# Mutating a minibinder against tRNA-guanine(15) transglycosylase

The target was tRNA-guanine(15) transglycosylase.

Target sequence: MAKTSRADLRTTADYQFGRGAGDALFPAEAHLEIDYSTGGRPSQIHAPDGRLASMGTDGRFTLGFAGGRRLHDHLDAPAYRVYVGDESEPFVRDGENTFAKFVDDCGSEIRPGDEVLVVHEGGELLGVGRAELSATGMQDFQTGMAVMVREGVEEYVDAEA

Starting binder: MNEFERFFEELGSREAYEEFKEWYREEGYGNADEAPDDLYSEDEFYDIIREFMRAYARERYGR

Predicted starting complex, target first:
Amino acid sequence: MAKTSRADLRTTADYQFGRGAGDALFPAEAHLEIDYSTGGRPSQIHAPDGRLASMGTDGRFTLGFAGGRRLHDHLDAPAYRVYVGDESEPFVRDGENTFAKFVDDCGSEIRPGDEVLVVHEGGELLGVGRAELSATGMQDFQTGMAVMVREGVEEYVDAEA
Amino acid sequence: MNEFERFFEELGSREAYEEFKEWYREEGYGNADEAPDDLYSEDEFYDIIREFMRAYARERYGR
């Protein structure tokens, strides 16, 4: 198959993030700009508000902040959320990683390798990234990295300016 | 590099490490670059980091 269809994008997002995620990320009438790899994989997916996602070679999406925001609006709390307090907020906003010692709570479904939304304890989206630990791993105060943050809100704002 | 510098490298901010070194000296701990490995227990290490992060957040966000 040369190129992934928009319907396939939505189906893949539903499998990864749950029912309705595909419509949230890639609404049927959305203006999407899709860059394809030589093999036809959608390497970058942009909307007017920024980068939504990229599809990895494993067929799963990685999120840009704009994509994370769409999921944040769609997914009921605490799904795919990693909660941090005031002390972590400026670092995550700048795109810096989250250690397990500083995680206050998280969605119970999170597994290593999942894309997650790093949020302030009041619910505000601070960044998006990849979970390095399961929900149980984060909550048991494990030493080490909980989230490799890919894009913080301040980085997103700077790029749109 | 010592454990503090390694932490901030993994955090993703060398700028934050420069801020941490100044804070560490101001708080009376000394020179963070010269802190030997195993100077602190794991709990003490993260308590120091957490206190810095709280001070940093208060200065930037008034929290």
């Amino acid at each position: 198959m040369a190129k992934t269809s928009r319907a396939d994008l939505r189906t893949t997002a539903d499998y990864q993030f749950g029912r309705g995620a595909g419509d949230a990320l890639f609404p049927a009438e959305a203006h999407l700009e899709i860059d394809y790899s030589t093999g036809g994989r959608p390497s970058q997916i942009h909307a007017p508000d920024g980068r939504l996602a990229s599809m990895g070679t494993d067929g799963r999406f990685t999120l840009g902040f704009a994509g994370g925001r769409r999921l944040h609006d769609h997914l009921d709390a605490p799904a795919y959320r990693v909660y941090v307090g005031d002390e972590s907020e400026p670092f995550v906003r700048d795109g810096e990683n989250t250690f397990a010692k500083f995680v206050d709570d998280c969605g119970s479904e999170i597994r290593p390798g999942d894309e997650v939304l790093v949020v302030h304890e009041g619910g505000e989206l601070l960044g998006v990234g990849r979970a390095e630990l399961s929900a149980t791993g984060m909550q048991d105060f494990q030493t080490g990295m909980a989230v490799m943050v890919r894009e913080g809100v301040e980085e997103y704002v700077d790029a749109e300016a | 590099m010592n454990e503090f510098e390694r932490f901030f490298e993994e955090l993703g901010s060398r700028e934050a490490y420069e801020e941490f070194k100044e804070w560490y000296r101001e708080e009376g701990y000394g020179n963070a670059d010269e802190a030997p490995d195993d100077l602190y227990s794991e709990d003490e290490f993260y308590d120091i980091i957490r206190e810095f992060m709280r001070a940093y957040a208060r200065e930037r966000y008034g929290r």

All structures and binding effects described here were predicted by computer, not measured.

## F7E

The first design replaced F7, in the binder's first helix, with glutamate. The phenylalanine had rested against two aromatic residues of the target, F99 and F102.

The mutation was predicted to impair binding, and the starting sequence remained the baseline, the best design so far. The binder could no longer be placed on the target with confidence. Most likely, a charged side chain that prefers water was a poor substitute for a ring between two nonpolar partners.

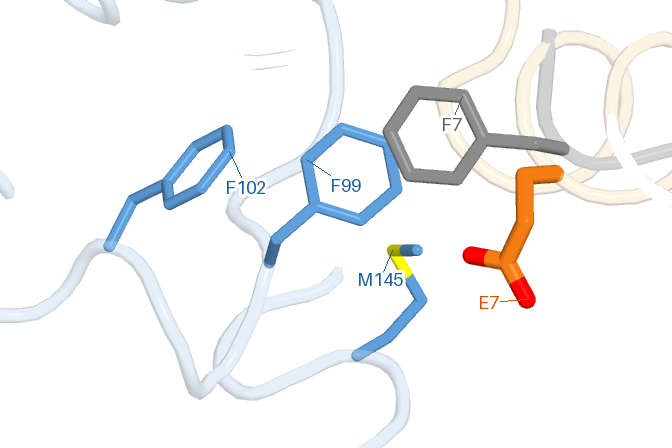
F7E beside target F99, F102 and M145, with the old side chain in gray, the new one in orange and target residues in blue. Here and below, any dashes link polar atoms that lie close in one sampled model; the text counts only contacts that most of the models share.

## S13Y and I49K

The binder's S13, in a loop, had touched and hydrogen-bonded to target E96, while I49, in helix 4, had leaned on target F102. They became tyrosine and lysine.

This pair was predicted to be very harmful and was dropped. No reliable model of the complex emerged. Tyrosine may have been too long to reproduce serine's hydrogen bond, and lysine may have brought charge to a nonpolar contact, but the two effects could not be separated.

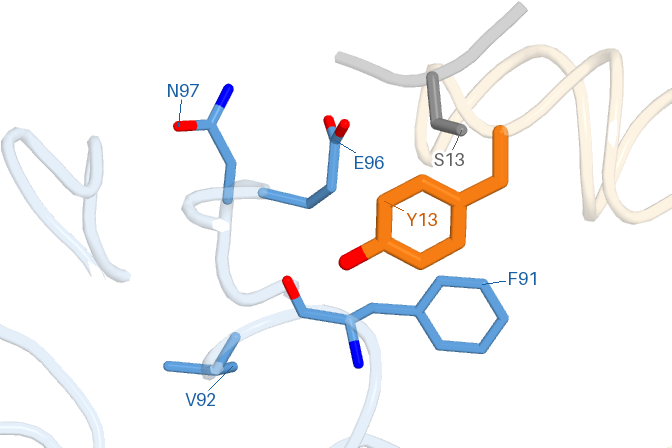
S13Y with target F91, V92, E96 and N97.

## F7Y and Y46D

Here the binder's F7, the partner of target F99 and F102, gained a hydroxyl group. Its Y46, which lay in helix 4 against target K101 and F102, became aspartate.

Together they were predicted to impair binding severely, leaving the baseline unchanged and the binder's position uncertain. An aspartate near a lysine can look attractive, but it probably could not replace the broad surface of a ring. The hydroxyl at position 7 may also have contributed.

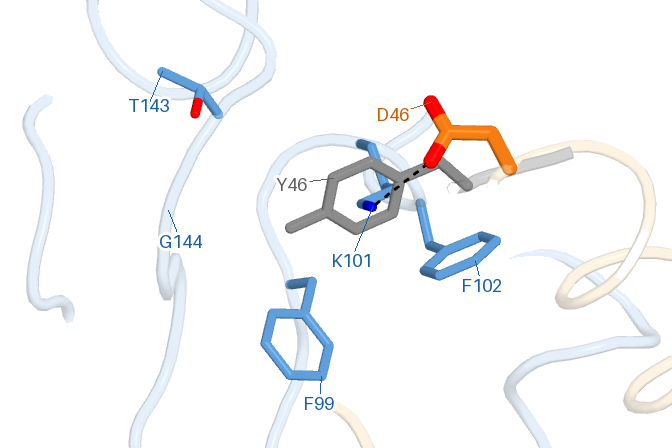
Y46D with target F99, K101, F102, T143 and G144.

## Y61L

Near the end of binder helix 4, Y61 had contacted target P90 and R93 and formed a hydrogen bond with the arginine. This design changed it to leucine.

Y61L was predicted to improve binding and became part of the baseline. The leucine kept the contact with P90 and traded R93 for target E89. Farther away, binder D43 gained a salt bridge to target K101. A compact nonpolar side chain may have fitted better beside the proline ring and the carbon atoms of E89, and the old hydrogen bond appeared dispensable.

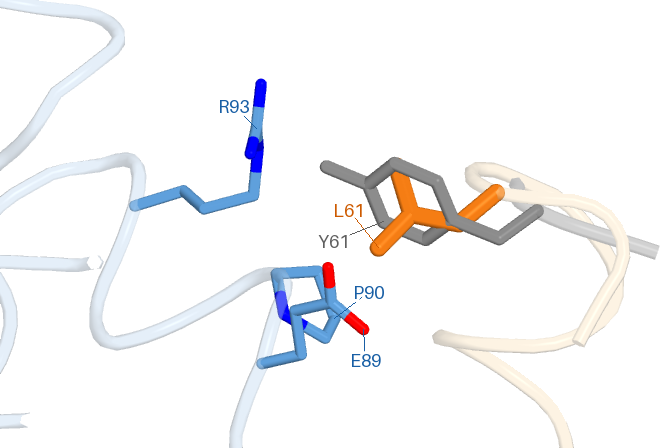
Y61L beside target E89, P90 and R93.

## E15K, D33E, S41D and Y46F

Three of these binder positions had no steady contact with the target: E15 in helix 2, D33 in helix 3 and S41 in a loop. The fourth mutation removed the hydroxyl from Y46, whose ring met target K101 and F102.

The combination was predicted to be helpful, and all four mutations were carried forward. F46 kept both partners, the other three still made no lasting contact, and binder D43 lost its salt bridge to K101. A less polar ring may have suited this patch, although the contacts did not reveal which mutation mattered.

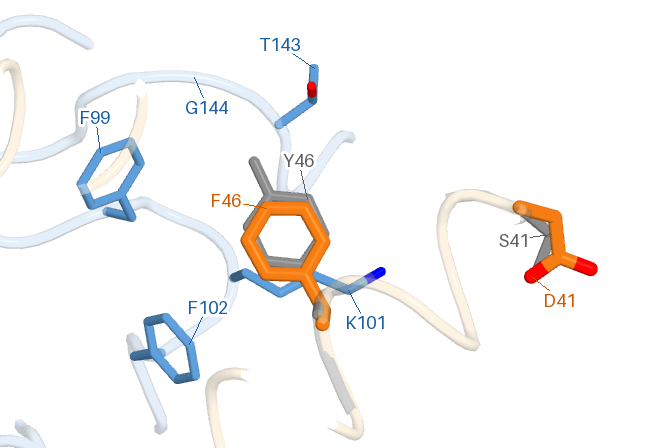
Y46F and S41D with target F99, K101, F102, T143 and G144.

## M1Q, F46A, R58K and L61Y

This design cut the binder's F46, the neighbor of target K101 and F102, down to alanine. It also returned L61, which touched target E89 and P90, to tyrosine. M1Q at the binder's N-terminus and R58K in helix 4 altered residues with no regular target partner.

The set was predicted to impair binding greatly and was discarded. A46 reached K101 but not F102, and Y61 again met target P90 and R93. Helix 1 shifted its contacts too: binder F7, E10 and L11 lost target F102, F99 and E96, respectively, and each picked up target M145. Losing the ring at position 46 plausibly loosened the aromatic cluster, though other mutations came with it.

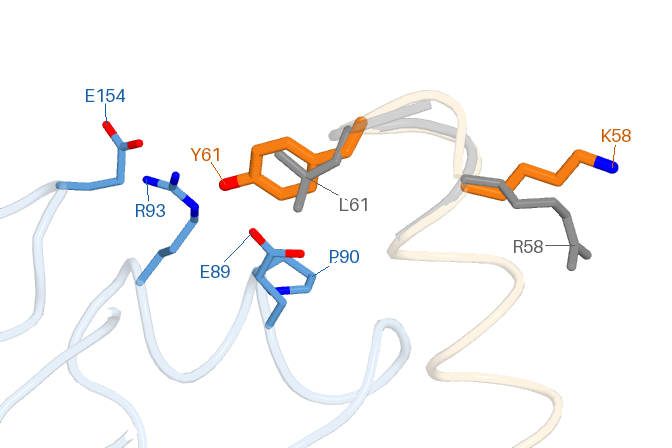
L61Y and R58K with target E89, P90, R93 and E154.

## L11F, K15R, F46Y and L61Y

The binder's L11, in helix 1, had nestled among target F91, E96 and F99, with a hydrogen bond from its backbone to that of target N97. It became phenylalanine, and the noncontacting K15 became arginine. Binder F46 (against target K101 and F102) and L61 (against target E89 and P90) both reverted to tyrosine.

These changes were predicted to be highly harmful, so the baseline stood. F11 kept all its contacts except E96, Y46 kept both partners, and Y61 touched target P90 and R93. Binder R15 even gained a salt bridge to target D94, and binder F52 reached target F91. Extra contacts were evidently not enough. The bulk at position 11, the restored tyrosines or both may have outweighed them.

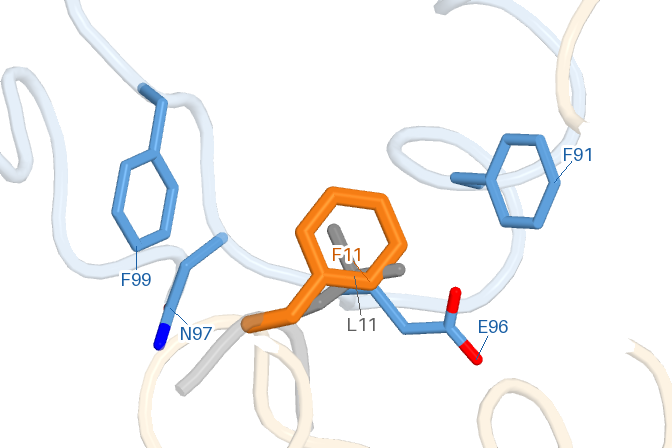
L11F among target F91, E96, N97 and F99.

## M53N and A57R

In binder helix 4, M53 had lain against target E87, F91 and F102, and A57 against target P90. They were changed to asparagine and arginine.

The double mutation was predicted to impair binding sharply and was not kept. The modelled complex was too uncertain to read contacts from. Short, polar asparagine probably could not span two rings as methionine had, and arginine may have been too large for the space beside the proline.

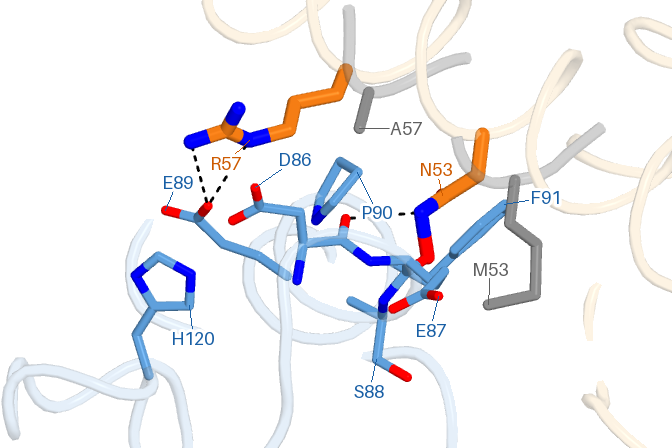
M53N and A57R with target D86 through F91 and H120.

## F7V, F46Y, L61I and R63F

Four binder contacts changed at once. F7 had touched target F99 and F102, F46 had met K101 and F102, and L61 had sat against E89 and P90. The binder's terminal R63 had rested on target D86 and formed a salt bridge with E89.

Predicted to be very harmful, these mutations were also left behind. There was no trustworthy placement to inspect. Valine offered less surface to the target's rings, and phenylalanine removed a positive charge beside two acids. Either might explain the result, as might the subtler changes at 46 and 61.

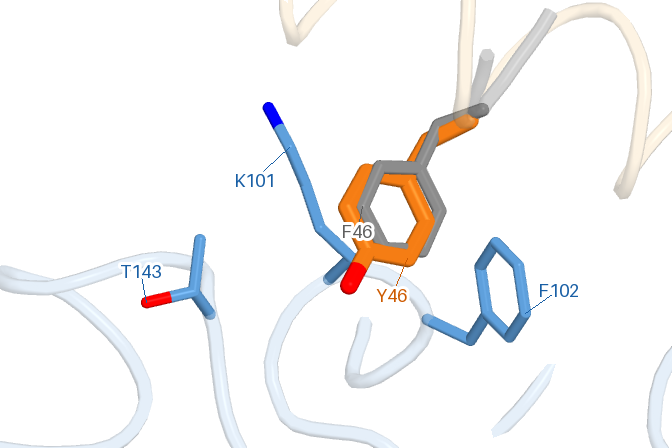
F46Y beside target K101, F102 and T143.

## E42D, F46Y, R58E and L61Y

All four positions lay in binder helix 4. E42 had only grazed target K101 and T143, and R58 had no steady partner. F46 had contacted target K101 and F102, and L61 target E89 and P90.

The design was predicted to impair binding substantially, and the baseline held. D42 brushed T143, E58 remained without a partner, Y46 added T143 to its contacts, and Y61 touched P90 and hydrogen-bonded to target R93. These contacts did not explain so large a drop. Undoing Y61L probably cost something, and R58E made the binder more negative near an acidic stretch of the target.

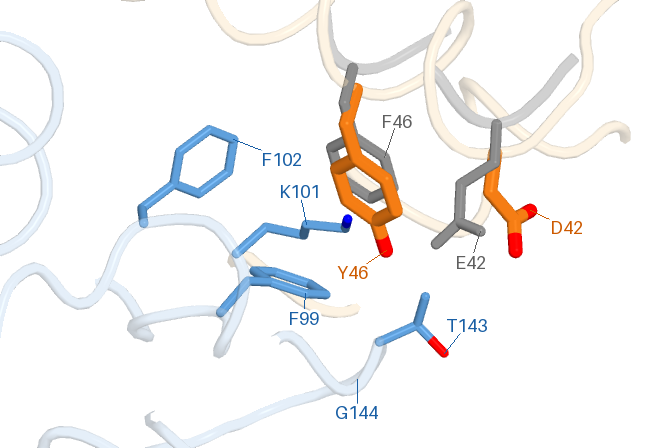
F46Y and E42D with target F99, K101, F102, T143 and G144.

## E3R and P36A

Neither E3, in binder helix 1, nor P36, in helix 3, had made a steady contact with the target. They became arginine and alanine.

The pair was predicted to improve binding and joined the baseline. Neither new residue engaged the target, so direct contacts offered no explanation. Alanine generally suits a helix better than proline and may have steadied the fold, while E3R made an acidic binder less negative.

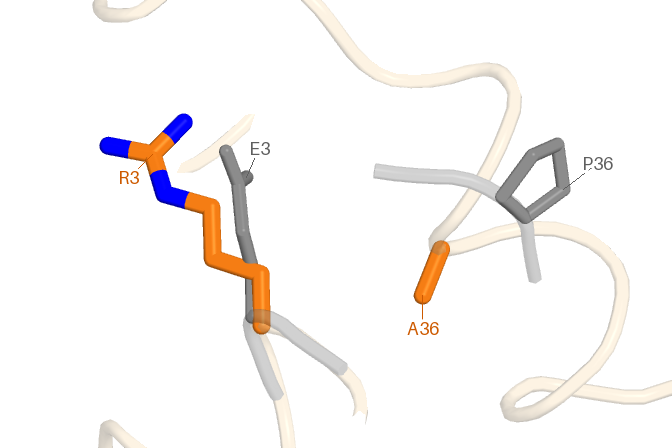
E3R and P36A on the binder, with no target residue close enough to be drawn.

## L11F and M53Q

This design enlarged binder L11, which touched target F91, E96 and F99 and bonded to the N97 backbone. It also put glutamine in place of binder M53, which contacted target E87, F91 and F102.

The mutations were predicted to be strongly harmful and were set aside. No dependable binding arrangement was found. Both original residues had touched F91, so extra bulk on one side and a polar amide on the other may have spoiled the fit around that ring.

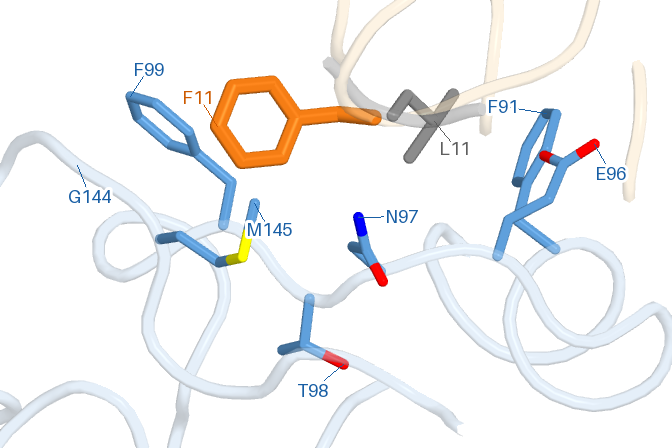
L11F with target F91, E96 through F99, G144 and M145.

## L11V

Next, binder L11 alone was shortened to valine, again starting from contacts with target F91, E96 and F99 and the backbone bond to N97.

L11V was predicted to impair binding, so leucine stayed. Valine preserved the backbone bond and the F99 contact but no longer reached F91 or E96. Binder A16 came against F91, and binder R63 lost a salt bridge to target D86. Leucine's reach therefore seemed to matter even with the hydrogen bond intact.

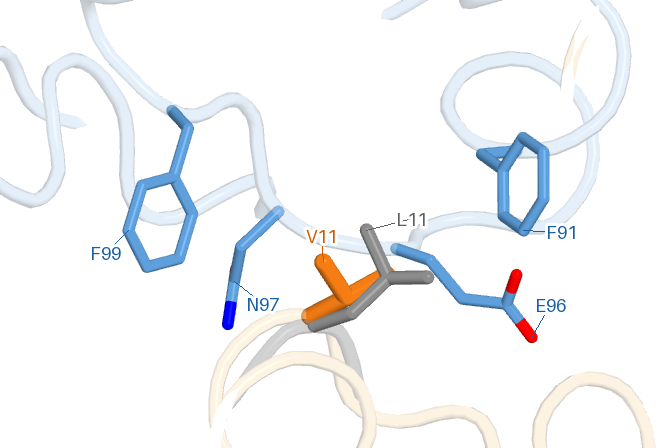
L11V among target F91, E96, N97 and F99.

## L61K

The binder's L61, lying against target E89 and P90, was replaced by lysine.

This mutation was predicted to be harmful and was not adopted. K61 formed a salt bridge with E89 but lost the P90 contact, while binder R63 lost its bridges to target D86 and E89. The lysine apparently competed with an existing partner for the acidic patch, and gave up a nonpolar contact as well.

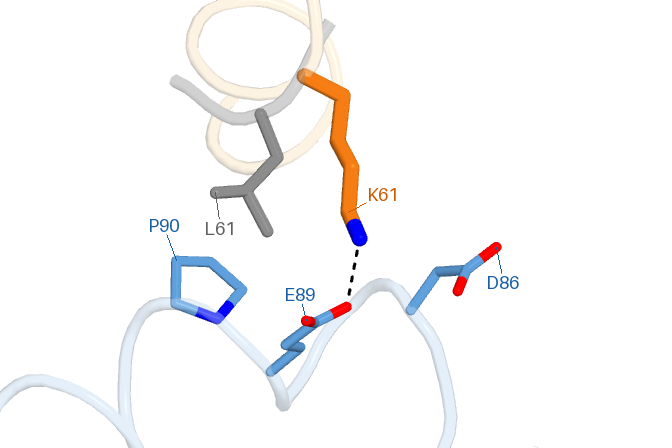
L61K beside target D86, E89 and P90.

## A16I

A16, in binder helix 2, had made only a glancing contact with target F91. It became isoleucine.

The larger side chain was predicted to impair binding severely, and alanine was retained. I16 did sit against F91, so the contacts alone did not account for the loss. One possibility is that it crowded a ring already surrounded by binder L11, M53 and Y56.

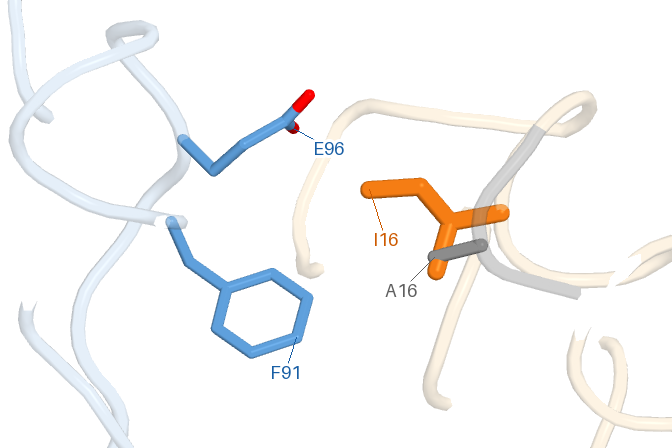
A16I near target F91 and E96.

## F46R

This design changed only binder F46, the ring against target K101 and F102, to arginine.

F46R was predicted to be very harmful, and the baseline kept its phenylalanine. The binder's location on the target became uncertain. Arginine likely sacrificed the aromatic contact with F102 while putting a positive charge next to K101. That reading fitted the earlier designs with aspartate or alanine here, which also lacked a ring.

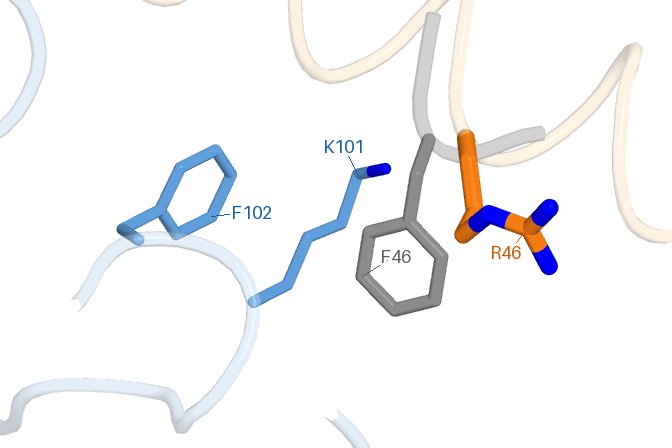
F46R beside target K101 and F102.

## L11K and M53I

Binder L11 became lysine and M53 became isoleucine. The leucine had contacted target F91, E96, N97 and F99, and the methionine target E87, F91 and F102.

The two were predicted to impair binding greatly, and neither was kept. The binder was modelled in a different position, where K11 made backbone hydrogen bonds with target G18 and R19 and a salt bridge with target E109, and I53 touched target Y15. The original nonpolar site probably could not accommodate the charge, the branched isoleucine or both.

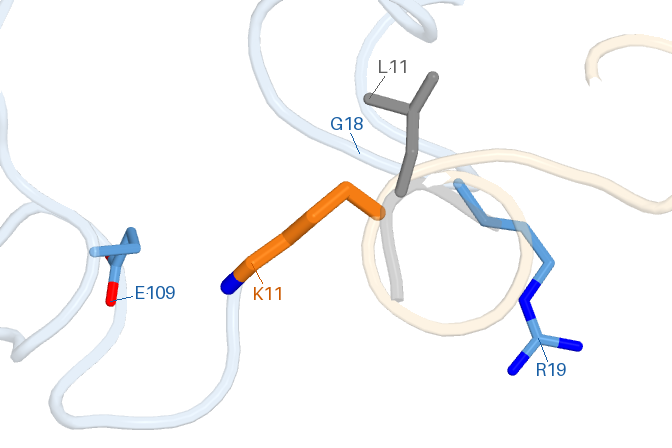
L11K with target G18, R19 and E109, with the old binder superimposed on the new placement.

## The resulting binder

The best design was the one that added E3R and P36A to the earlier Y61L, E15K, D33E, S41D and Y46F. Together these mutations were predicted to improve binding greatly over the start, with a confidently modelled interface.

Final binder: MNRFERFFEELGSRKAYEEFKEWYREEGYGNAEEAADDLYDEDEFFDIIREFMRAYARERLGR

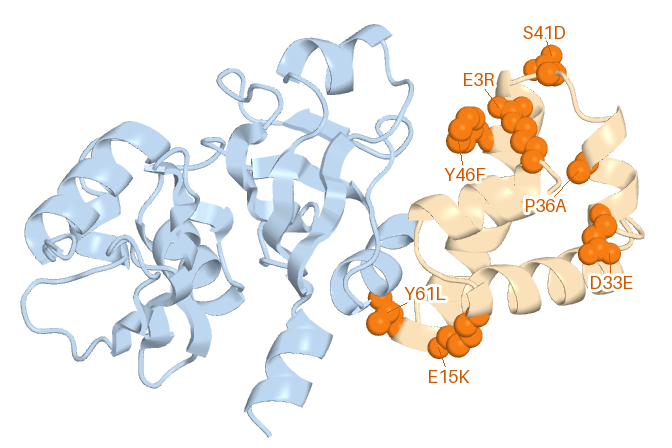
The final complex, with the target in pale blue, the binder in pale orange and side chains that differ from the start as orange spheres.

## What this target wants from a binder

The predictions favored closely fitted nonpolar side chains over target F91, F99 and F102. On the binder, that meant phenylalanine at 7 and 46, leucine at 11, isoleucine at 49 and methionine at 53, with a small alanine at 16. Single mutations supported the choices at 7, 11, 16 and 46, whereas 49 and 53 changed only in combinations. Binder Y56, A57 and L61 covered target P90, and leucine was preferred to tyrosine or lysine at 61.

Polar contacts bordered this core in the final model. Binder E10 and L11 made backbone hydrogen bonds to target N97, and binder S13 bonded to target E96. Salt bridges joined binder D43 to target K101, R60 to target D94, and R63 to target D86 and E89.

The predictions argued against placing charge in the aromatic patch, removing the ring at 46, shortening L11 or enlarging A16. They also favored preserving the existing fit over simply adding contacts, since several designs gained a salt bridge or a nonpolar contact and were still predicted to bind less well.